# Refining a Nanobody Against a DUF960 Family Protein

The target is a DUF960 family protein from the bacterium Brochothrix thermosphacta; DUF marks a domain whose function is unknown. The binder is a nanobody, a single antibody domain that meets its target mainly through three loops, CDR1, CDR2 and CDR3. Every structure here is a computed model, and every outcome is a predicted shift in binding that nobody has measured.

Target sequence: MIDKYVTRVAHTEIPFVLQQLIWRLYERGYPETKKQDYLQVFIINREEGYTKITMKQERPMEKQVIPINQLFDFNGSVWLIKENEYIVMMLPSDY

Starting nanobody sequence: QVQLVESGGGLVQAGGSLRLSCTASGRTSSIDTMAWFRQAPGKEREFLATVFWSDGSTYYMDSVKGRFTISRDKGKNTVYLQMDSLKPEDTAVYYCTAITGKFDPEQYWGQGTQVTVSS

Folding the sequences together gives this model.
Amino acid sequence: MIDKYVTRVAHTEIPFVLQQLIWRLYERGYPETKKQDYLQVFIINREEGYTKITMKQERPMEKQVIPINQLFDFNGSVWLIKENEYIVMMLPSDY
Amino acid sequence: QVQLVESGGGLVQAGGSLRLSCTASGRTSSIDTMAWFRQAPGKEREFLATVFWSDGSTYYMDSVKGRFTISRDKGKNTVYLQMDSLKPEDTAVYYCTAITGKFDPEQYWGQGTQVTVSS
Repeated sequence: MIDKYVTRVAHTEIPFVLQQLIWRLYERGYPETKKQDYLQVFIINREEGYTKITMKQERPMEKQVIPINQLFDFNGSVWLIKENEYIVMMLPSDY
Repeated sequence: QVQLVESGGGLVQAGGSLRLSCTASGRTSSIDTMAWFRQAPGKEREFLATVFWSDGSTYYMDSVKGRFTISRDKGKNTVYLQMDSLKPEDTAVYYCTAITGKFDPEQYWGQGTQVTVSS
């Protein structure tokens, strides 16, 4: 079992329910492949009446757009970076 | 609806250990995640640790890595927080929370249990 962490800044900025949803999307992965890159990028856009989450990676190049019928008080990017022993949820500014 | 009741709080000396419990009741079959937060007087509520209910995987706030351990017993609908090497700054009300639903999540809170760490 790989250990998961969240940075102080990410915890402060990202609503907890949204953090959980991001972890669930990460666990589900991409429909076309189970191969996951070490970096997963989640772009969160607050739309009219819903939240759009764009999940993407570079190698192999994958992208999925997930509409969520809830609003979250957050717009921006969230990164999940996998190391050998753990995965860290962070904001790009943490890097 | 999910109801959460925390227990196990109390007074402990610095360097000591304490184990918190939180038992869920009601519509517990929809629980996806349970977690612990804390709130010290005059501060915002702070995330500590999460366990995903189905597979038992966990994640932690960086600041408590190595000192706190979250675990669960699905049969008892109970989550635990083992707190070791306690410091006076760990003094707070500790709250249990549950999230129901994987992709349409709702969050429920317990009423909290006081932990006081004396020097």

The site on the target combines a helical face with nearby strands and loops. The helical part offers greasy residues (F16, V17, L21, W23, L25) beside polar Q20, basic R24 and R28, and acidic E27. Strand residues K4, Y5 and V6 line one side, while I66, P67 and I68, followed by the loop residues N69 and Q70, line another.

In the starting model, the binder's CDR1 residue D32 forms a salt bridge with target R24. Its CDR2 residues reach K4, Q20 and W23, and its CDR3 residue I99 sits against F16, V17 and Q20. Each design below changes one or two binder residues in the working design, which is replaced only when a new design is predicted to bind better.

## K102L

The first change swaps a lysine in CDR3 for leucine. The design scores far above the start and becomes the working design.

K102 makes only marginal contact with the target's L21 and R24. L102 settles against R24, L25 and R28. The neighboring binder residue F103 also shifts, now touching I66 and pairing backbone to backbone with N69. Some contacts disappear, including a salt bridge from binder E46 to target R8. A likely reason for the gain is that leucine suits greasy L25 and removes a positive charge from the neighborhood of two arginines.

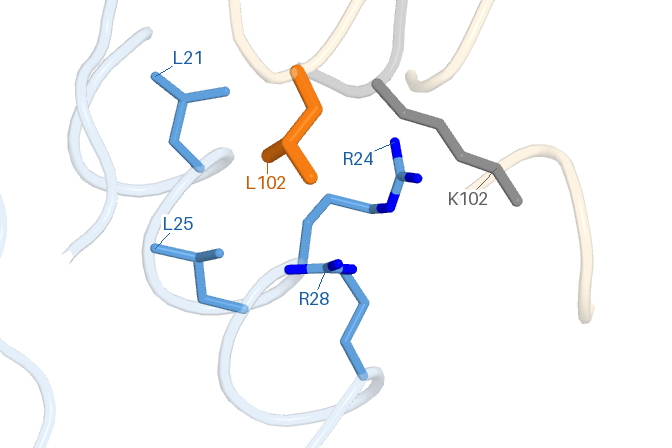
Close-up of K102L, old side chain gray and new one orange, with target residues L21, R24, L25 and R28 in blue. Here and below, any dashes link polar atoms that lie close in one sampled model; the text counts only contacts that most of the models share.

## I99T

Next, the CDR3 isoleucine at position 99 becomes threonine. The modelled interaction gets much weaker, and the working design stays as it is.

I99 rests against the target's F16, V17 and Q20. T99 points at the same three residues but makes only slight contact with them. Threonine is smaller and more polar than isoleucine, so it probably fills this largely greasy spot less well.

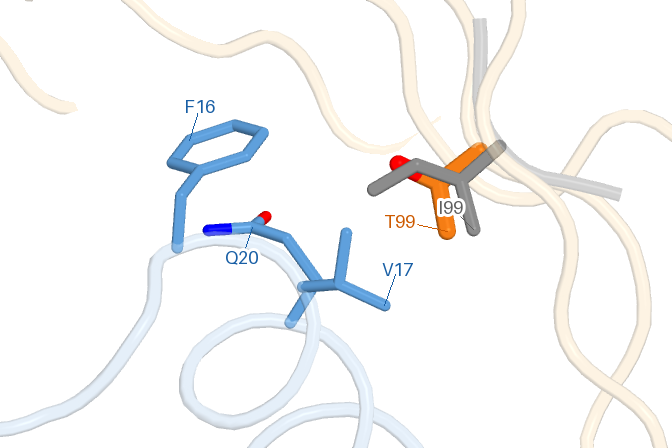
Close-up of I99T with target residues F16, V17 and Q20.

## F52M

In CDR2, phenylalanine 52 is replaced by methionine. The design ranks level with the working design, so the change is not carried forward.

F52 lies against the target's K4 and W23. M52 keeps W23, gives up K4 and gains R24, while the nearby binder residue S57 picks up contact with K4. One greasy side chain replaces another and the contacts are largely redistributed, which fits a result with no clear difference.

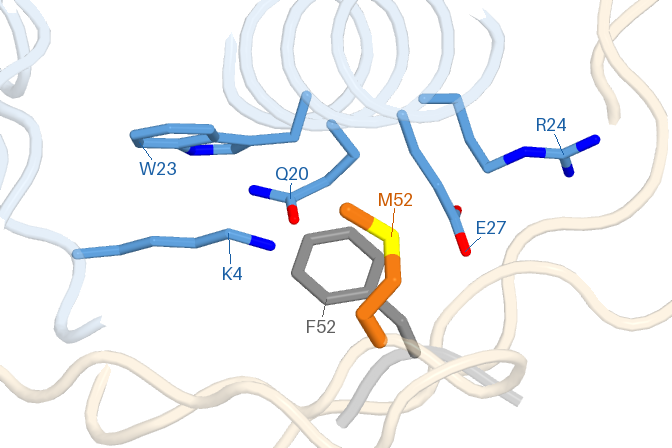
Close-up of F52M with target residues K4, Q20, W23, R24 and E27.

## F103H + Q107Y

Two CDR3 residues change together here: phenylalanine 103 to histidine and glutamine 107 to tyrosine. The design is predicted to bind far worse and is set aside.

In the working design, F103 touches target I66 and pairs through its backbone with N69, while Q107 lies against V17. The model gives no reliable placement for the altered binder, so new contacts cannot be read from it. Histidine is more polar than phenylalanine and may suit I66 less well, but the two changes are never separated, so neither can be given the blame.

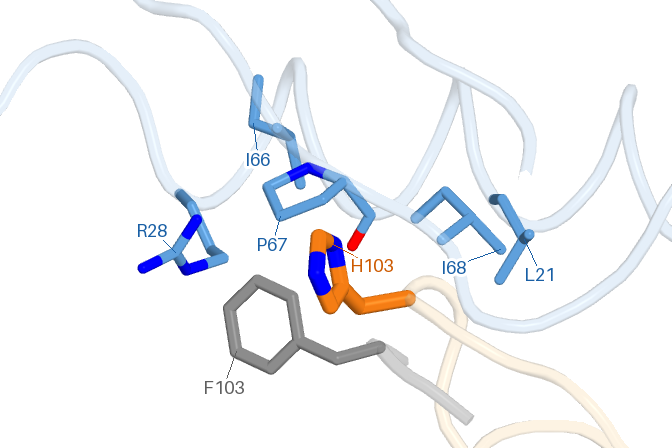
Close-up of F103H, the variant laid onto the earlier design's pose, with target residues L21, R28, I66, P67 and I68.

## S57R + F103G

This design pairs a CDR2 change, serine 57 to arginine, with a CDR3 change, phenylalanine 103 to glycine. It ranks far lower than the working design, which is kept.

S57 touches the target's M1 and hydrogen-bonds to K4; F103 contributes its contact with I66 and its backbone pairing with N69. Again the model does not place the altered binder dependably. Arginine would bring a positive charge toward K4, and glycine has no side chain to offer I66. Either could hurt, and the result does not say which matters more.

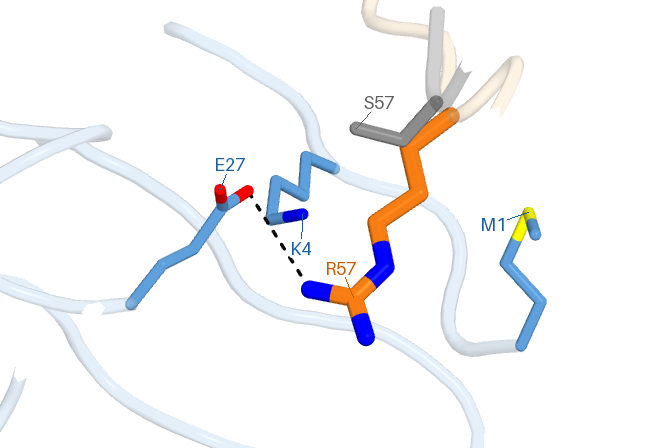
Close-up of S57R with target residues M1, K4 and E27.

## S57V

Now serine 57 in CDR2 changes alone, to valine. The design scores below the working design and is not adopted.

S57 had touched M1 and hydrogen-bonded to K4. V57 still lies against K4, but the contact with M1 and the hydrogen bond are gone. Valine's side chain cannot form hydrogen bonds, and that loss beside a charged lysine plausibly accounts for the drop.

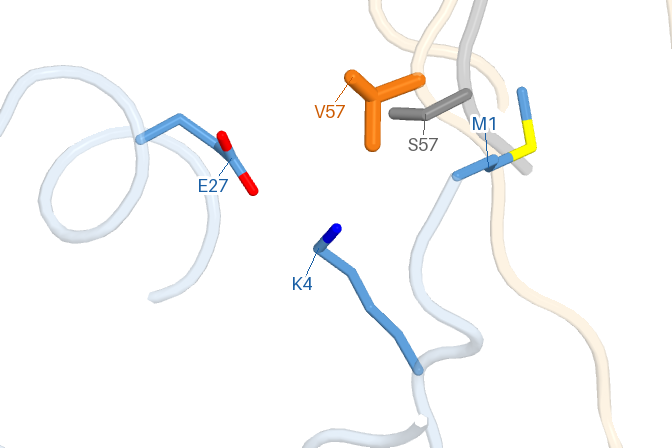
Close-up of S57V with target residues M1, K4 and E27.

## Y59G

Tyrosine 59, also in CDR2, becomes glycine. This change is expected to reduce affinity, and the working design stands.

Y59 lies across the target's K4 and V6. G59 keeps only a trace of contact with K4. Farther away, binder residue P105 loses its contacts with L21 and Q70. Removing a large aromatic side chain probably leaves the strand side of the site poorly covered.

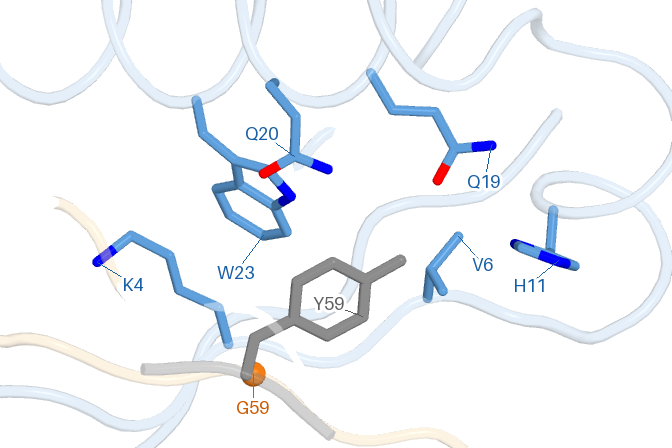
Close-up of Y59G with target residues K4, V6, H11, Q19, Q20 and W23.

## D32E + T33S

Two neighbors in CDR1 change together: aspartate 32 to glutamate and threonine 33 to serine. The design ranks higher and becomes the working design.

E32 keeps the salt bridge with target R24, though not the closer side-chain packing that D32 had. S33 makes less contact with Q20 than T33 did, while binder F52 gains contact with that same glutamine. Keeping the acid opposite R24 makes chemical sense, but these contacts do not clearly explain the improvement, nor do they show which change supplies it.

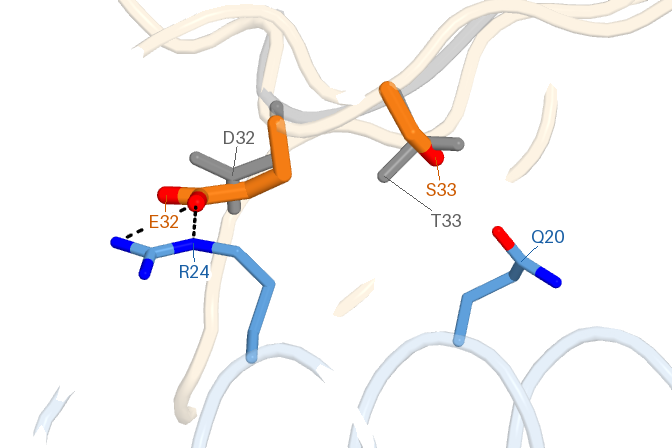
Close-up of D32E and T33S with target residues Q20 and R24.

## S33F

The new serine at CDR1 position 33 is exchanged for phenylalanine. The modelled interaction gets weaker, and S33 is retained.

S33 has little contact with the target. F33 gains real contact with F16 and Q20, but binder A35 then loses F16, and I99 loses both F16 and Q20. The bulky ring seems to take over surface that other binder residues were already using.

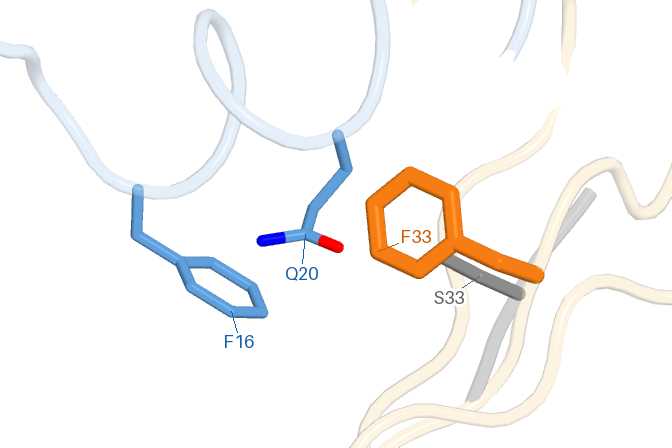
Close-up of S33F with target residues F16 and Q20.

## I99K

Position 99 in CDR3 is tried again, this time with lysine in place of isoleucine. The design is predicted to bind far worse, so I99 remains.

I99 still sits against the target's F16, V17 and Q20. The model offers no trustworthy position for K99. A charged side chain is a poor match for F16 and V17, which agrees with the earlier loss on changing I99 to the more polar threonine.

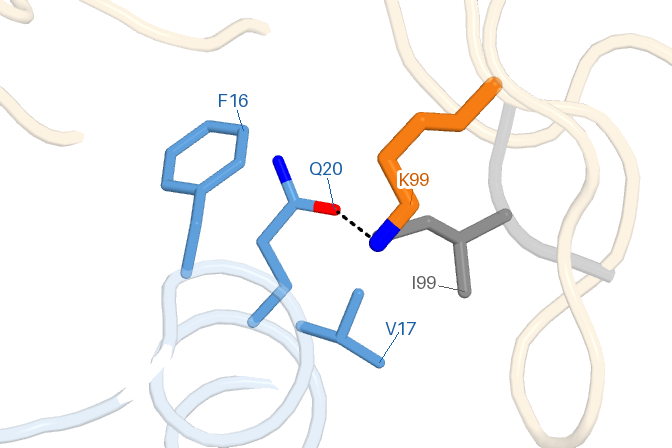
Close-up of I99K with target residues F16, V17 and Q20.

## P105K

Proline 105, late in CDR3, becomes lysine. The design scores far below the working design and is dropped.

P105 touches the target's V17, L21, I68 and Q70. K105 only grazes V17 and Q70 and loses the other two. The binder also shifts more widely: D55 gains a salt bridge with R24, but E32 loses its own. The lysine probably gives up too much contact with the greasy residues L21 and I68.

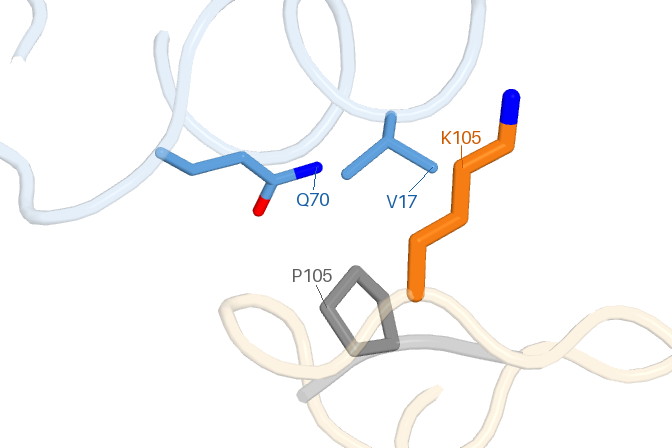
Close-up of P105K, the old binder laid onto the new pose, with target residues V17 and Q70.

## T50L

Threonine 50 in CDR2 is replaced by leucine. This change is expected to reduce affinity sharply, and T50 stays.

T50 hydrogen-bonds to target Q20 and rests against it. L50 turns to F16 instead, and the hydrogen bond disappears. Leucine is greasy enough for F16 but cannot satisfy polar Q20, which is a plausible cause of the drop.

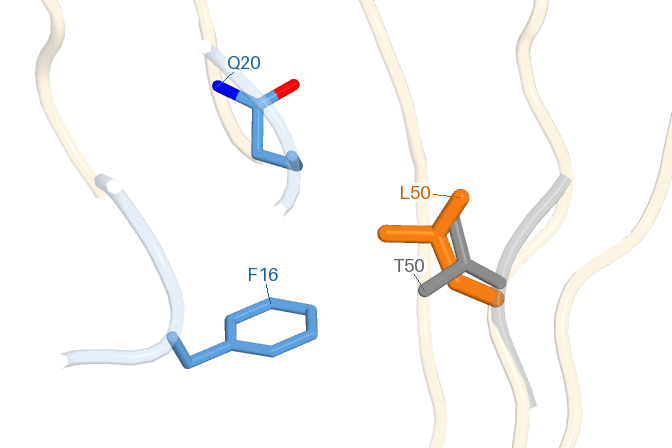
Close-up of T50L with target residues F16 and Q20.

## P105M

Proline 105 changes once more, now to methionine. The design ranks far lower, and the proline is kept.

M105 holds on to V17 and L21 and gains a backbone hydrogen bond to Q70, but it loses I68. Other CDR3 contacts suffer too: I99 loses V17 and Q20, and L102 loses L25. Greasy character alone therefore does not replace this proline; the longer side chain may disturb its neighbors.

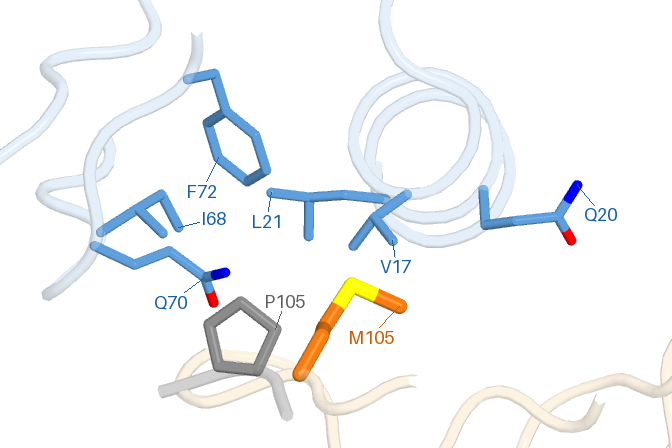
Close-up of P105M with target residues V17, Q20, L21, I68, Q70 and F72.

## S33D

Serine 33 in CDR1 becomes aspartate. The modelled interaction gets much weaker, and the working design is unchanged.

D33 touches target Q20 more fully than S33 does, and binder Y59 also gains that residue. Against this, L102 loses L25, D104 loses its hydrogen bond to N69, and P105 loses L21. Those losses are in CDR3, away from the changed residue, and the contacts do not show why they follow from it.

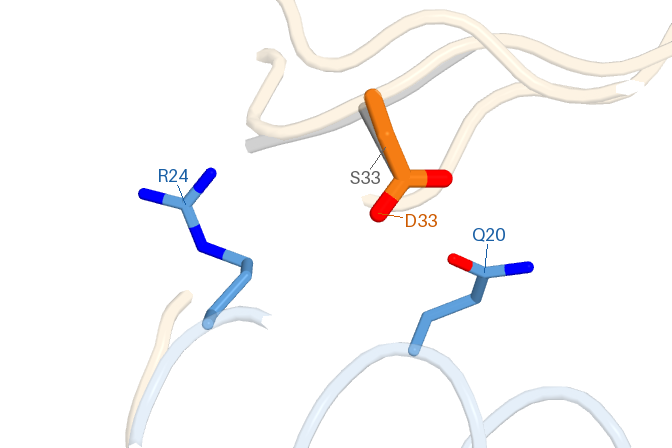
Close-up of S33D with target residues Q20 and R24.

## P105S

Serine is the next residue placed at position 105 in CDR3. The design is predicted to bind worse than the one with proline, and is not carried forward.

S105 has only faint contact with V17 and Q70, and none with L21 or I68. Binder Y59 gains contacts with Q19 and Q20, without making up the difference. A small polar side chain likely covers this greasy patch poorly.

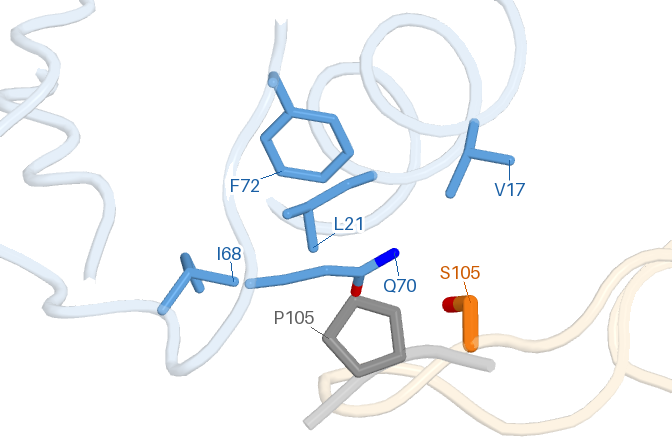
Close-up of P105S with target residues V17, L21, I68, Q70 and F72.

## D104H

Aspartate 104, in CDR3, is changed to histidine. The design scores below the working design, which stays in place.

D104 both hydrogen-bonds to target N69 and lies against it. H104 keeps the contact but loses the hydrogen bond, while Y59 gains one to Q19. The missing bond to N69 is the simplest explanation for the weaker prediction.

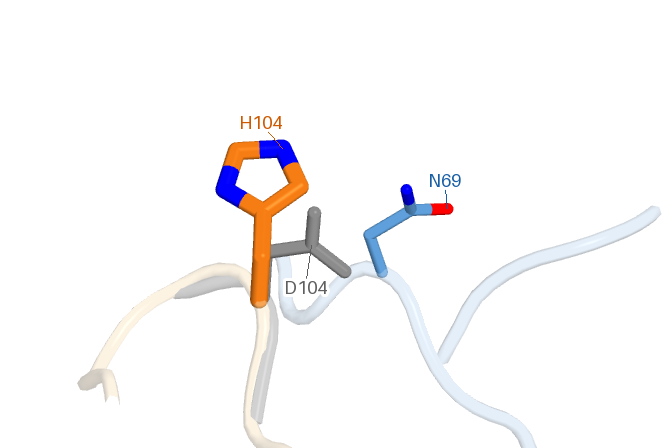
Close-up of D104H with target residue N69.

## F52M on the current background

Phenylalanine 52 in CDR2 becomes methionine again, now alongside E32 and S33. The design ranks higher and becomes the working design.

Here F52 touches the target's K4, Q20 and W23. M52 keeps W23 and reaches R24, while S57 gains contact with K4. These shifts closely resemble those seen on the earlier background, where the same change made no clear difference, so the contacts alone do not explain why it helps now.

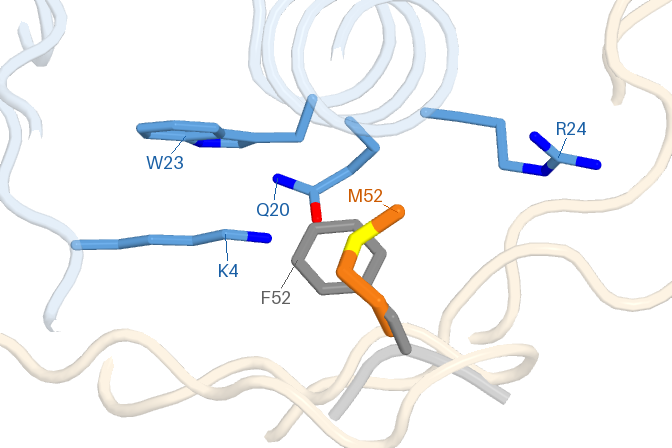
Close-up of F52M with target residues K4, Q20, W23 and R24.

## D104N

Aspartate 104 is changed to asparagine. The design is on a par with the working design and is not adopted.

N104 keeps the hydrogen bond to target N69, though it loses some of the surrounding contact. Asparagine is similar in size to aspartate but uncharged, which suggests that the hydrogen bond matters more here than the charge.

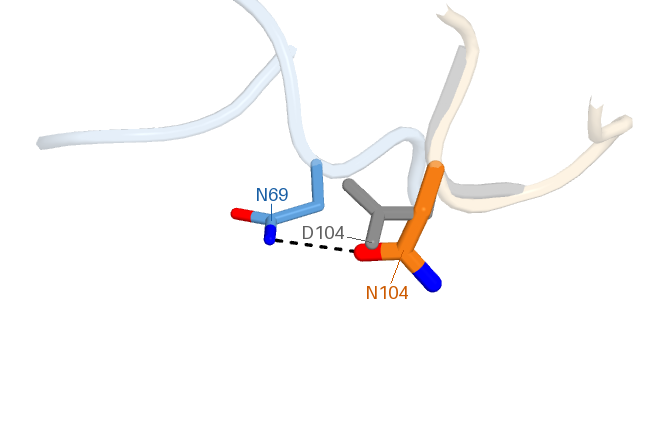
Close-up of D104N with target residue N69.

## The best design

The best design overall is the one that carries K102L, D32E + T33S and F52M. It is predicted to bind far better than the start.

Final nanobody sequence: QVQLVESGGGLVQAGGSLRLSCTASGRTSSIESMAWFRQAPGKEREFLATVMWSDGSTYYMDSVKGRFTISRDKGKNTVYLQMDSLKPEDTAVYYCTAITGLFDPEQYWGQGTQVTVSS

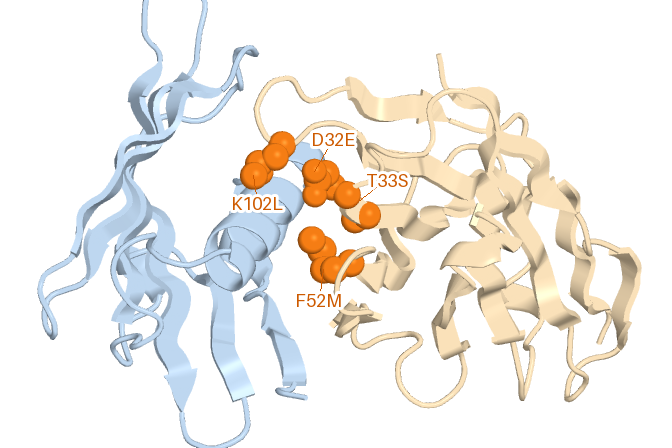
The whole final complex, target pale blue and binder pale orange, with the side chains that differ from the start as orange spheres.

## What this target wants from a binder

The predictions favor a greasy center in CDR3. Position 99 calls for isoleucine against F16 and V17; threonine and lysine both fare far worse. Leucine at 102 suits the surface around R24 and L25 better than lysine. Position 105 favors proline, since lysine, methionine and serine all lose ground, and all lose contact with I68. F103 is probably worth keeping, but it was changed only in pairs.

Polar contacts matter around this center. T50 should keep its hydrogen bond to Q20, and S57 its bond to K4. At 104, a side chain that hydrogen-bonds to N69 is favored, whether aspartate or asparagine. An acid at 32 can pair with R24, although the benefit of glutamate over aspartate is not separated from that of serine at 33.

In CDR2, Y59 should stay large and aromatic rather than shrink to glycine. Position 52 accepts phenylalanine or methionine, with methionine favored only in the later background. Position 33 is best left small and uncharged, as both phenylalanine and aspartate weaken the prediction.

What to avoid is a polar or charged residue at 99, any of the tested replacements for P105, and a gain in local contact that costs the binder its contacts elsewhere.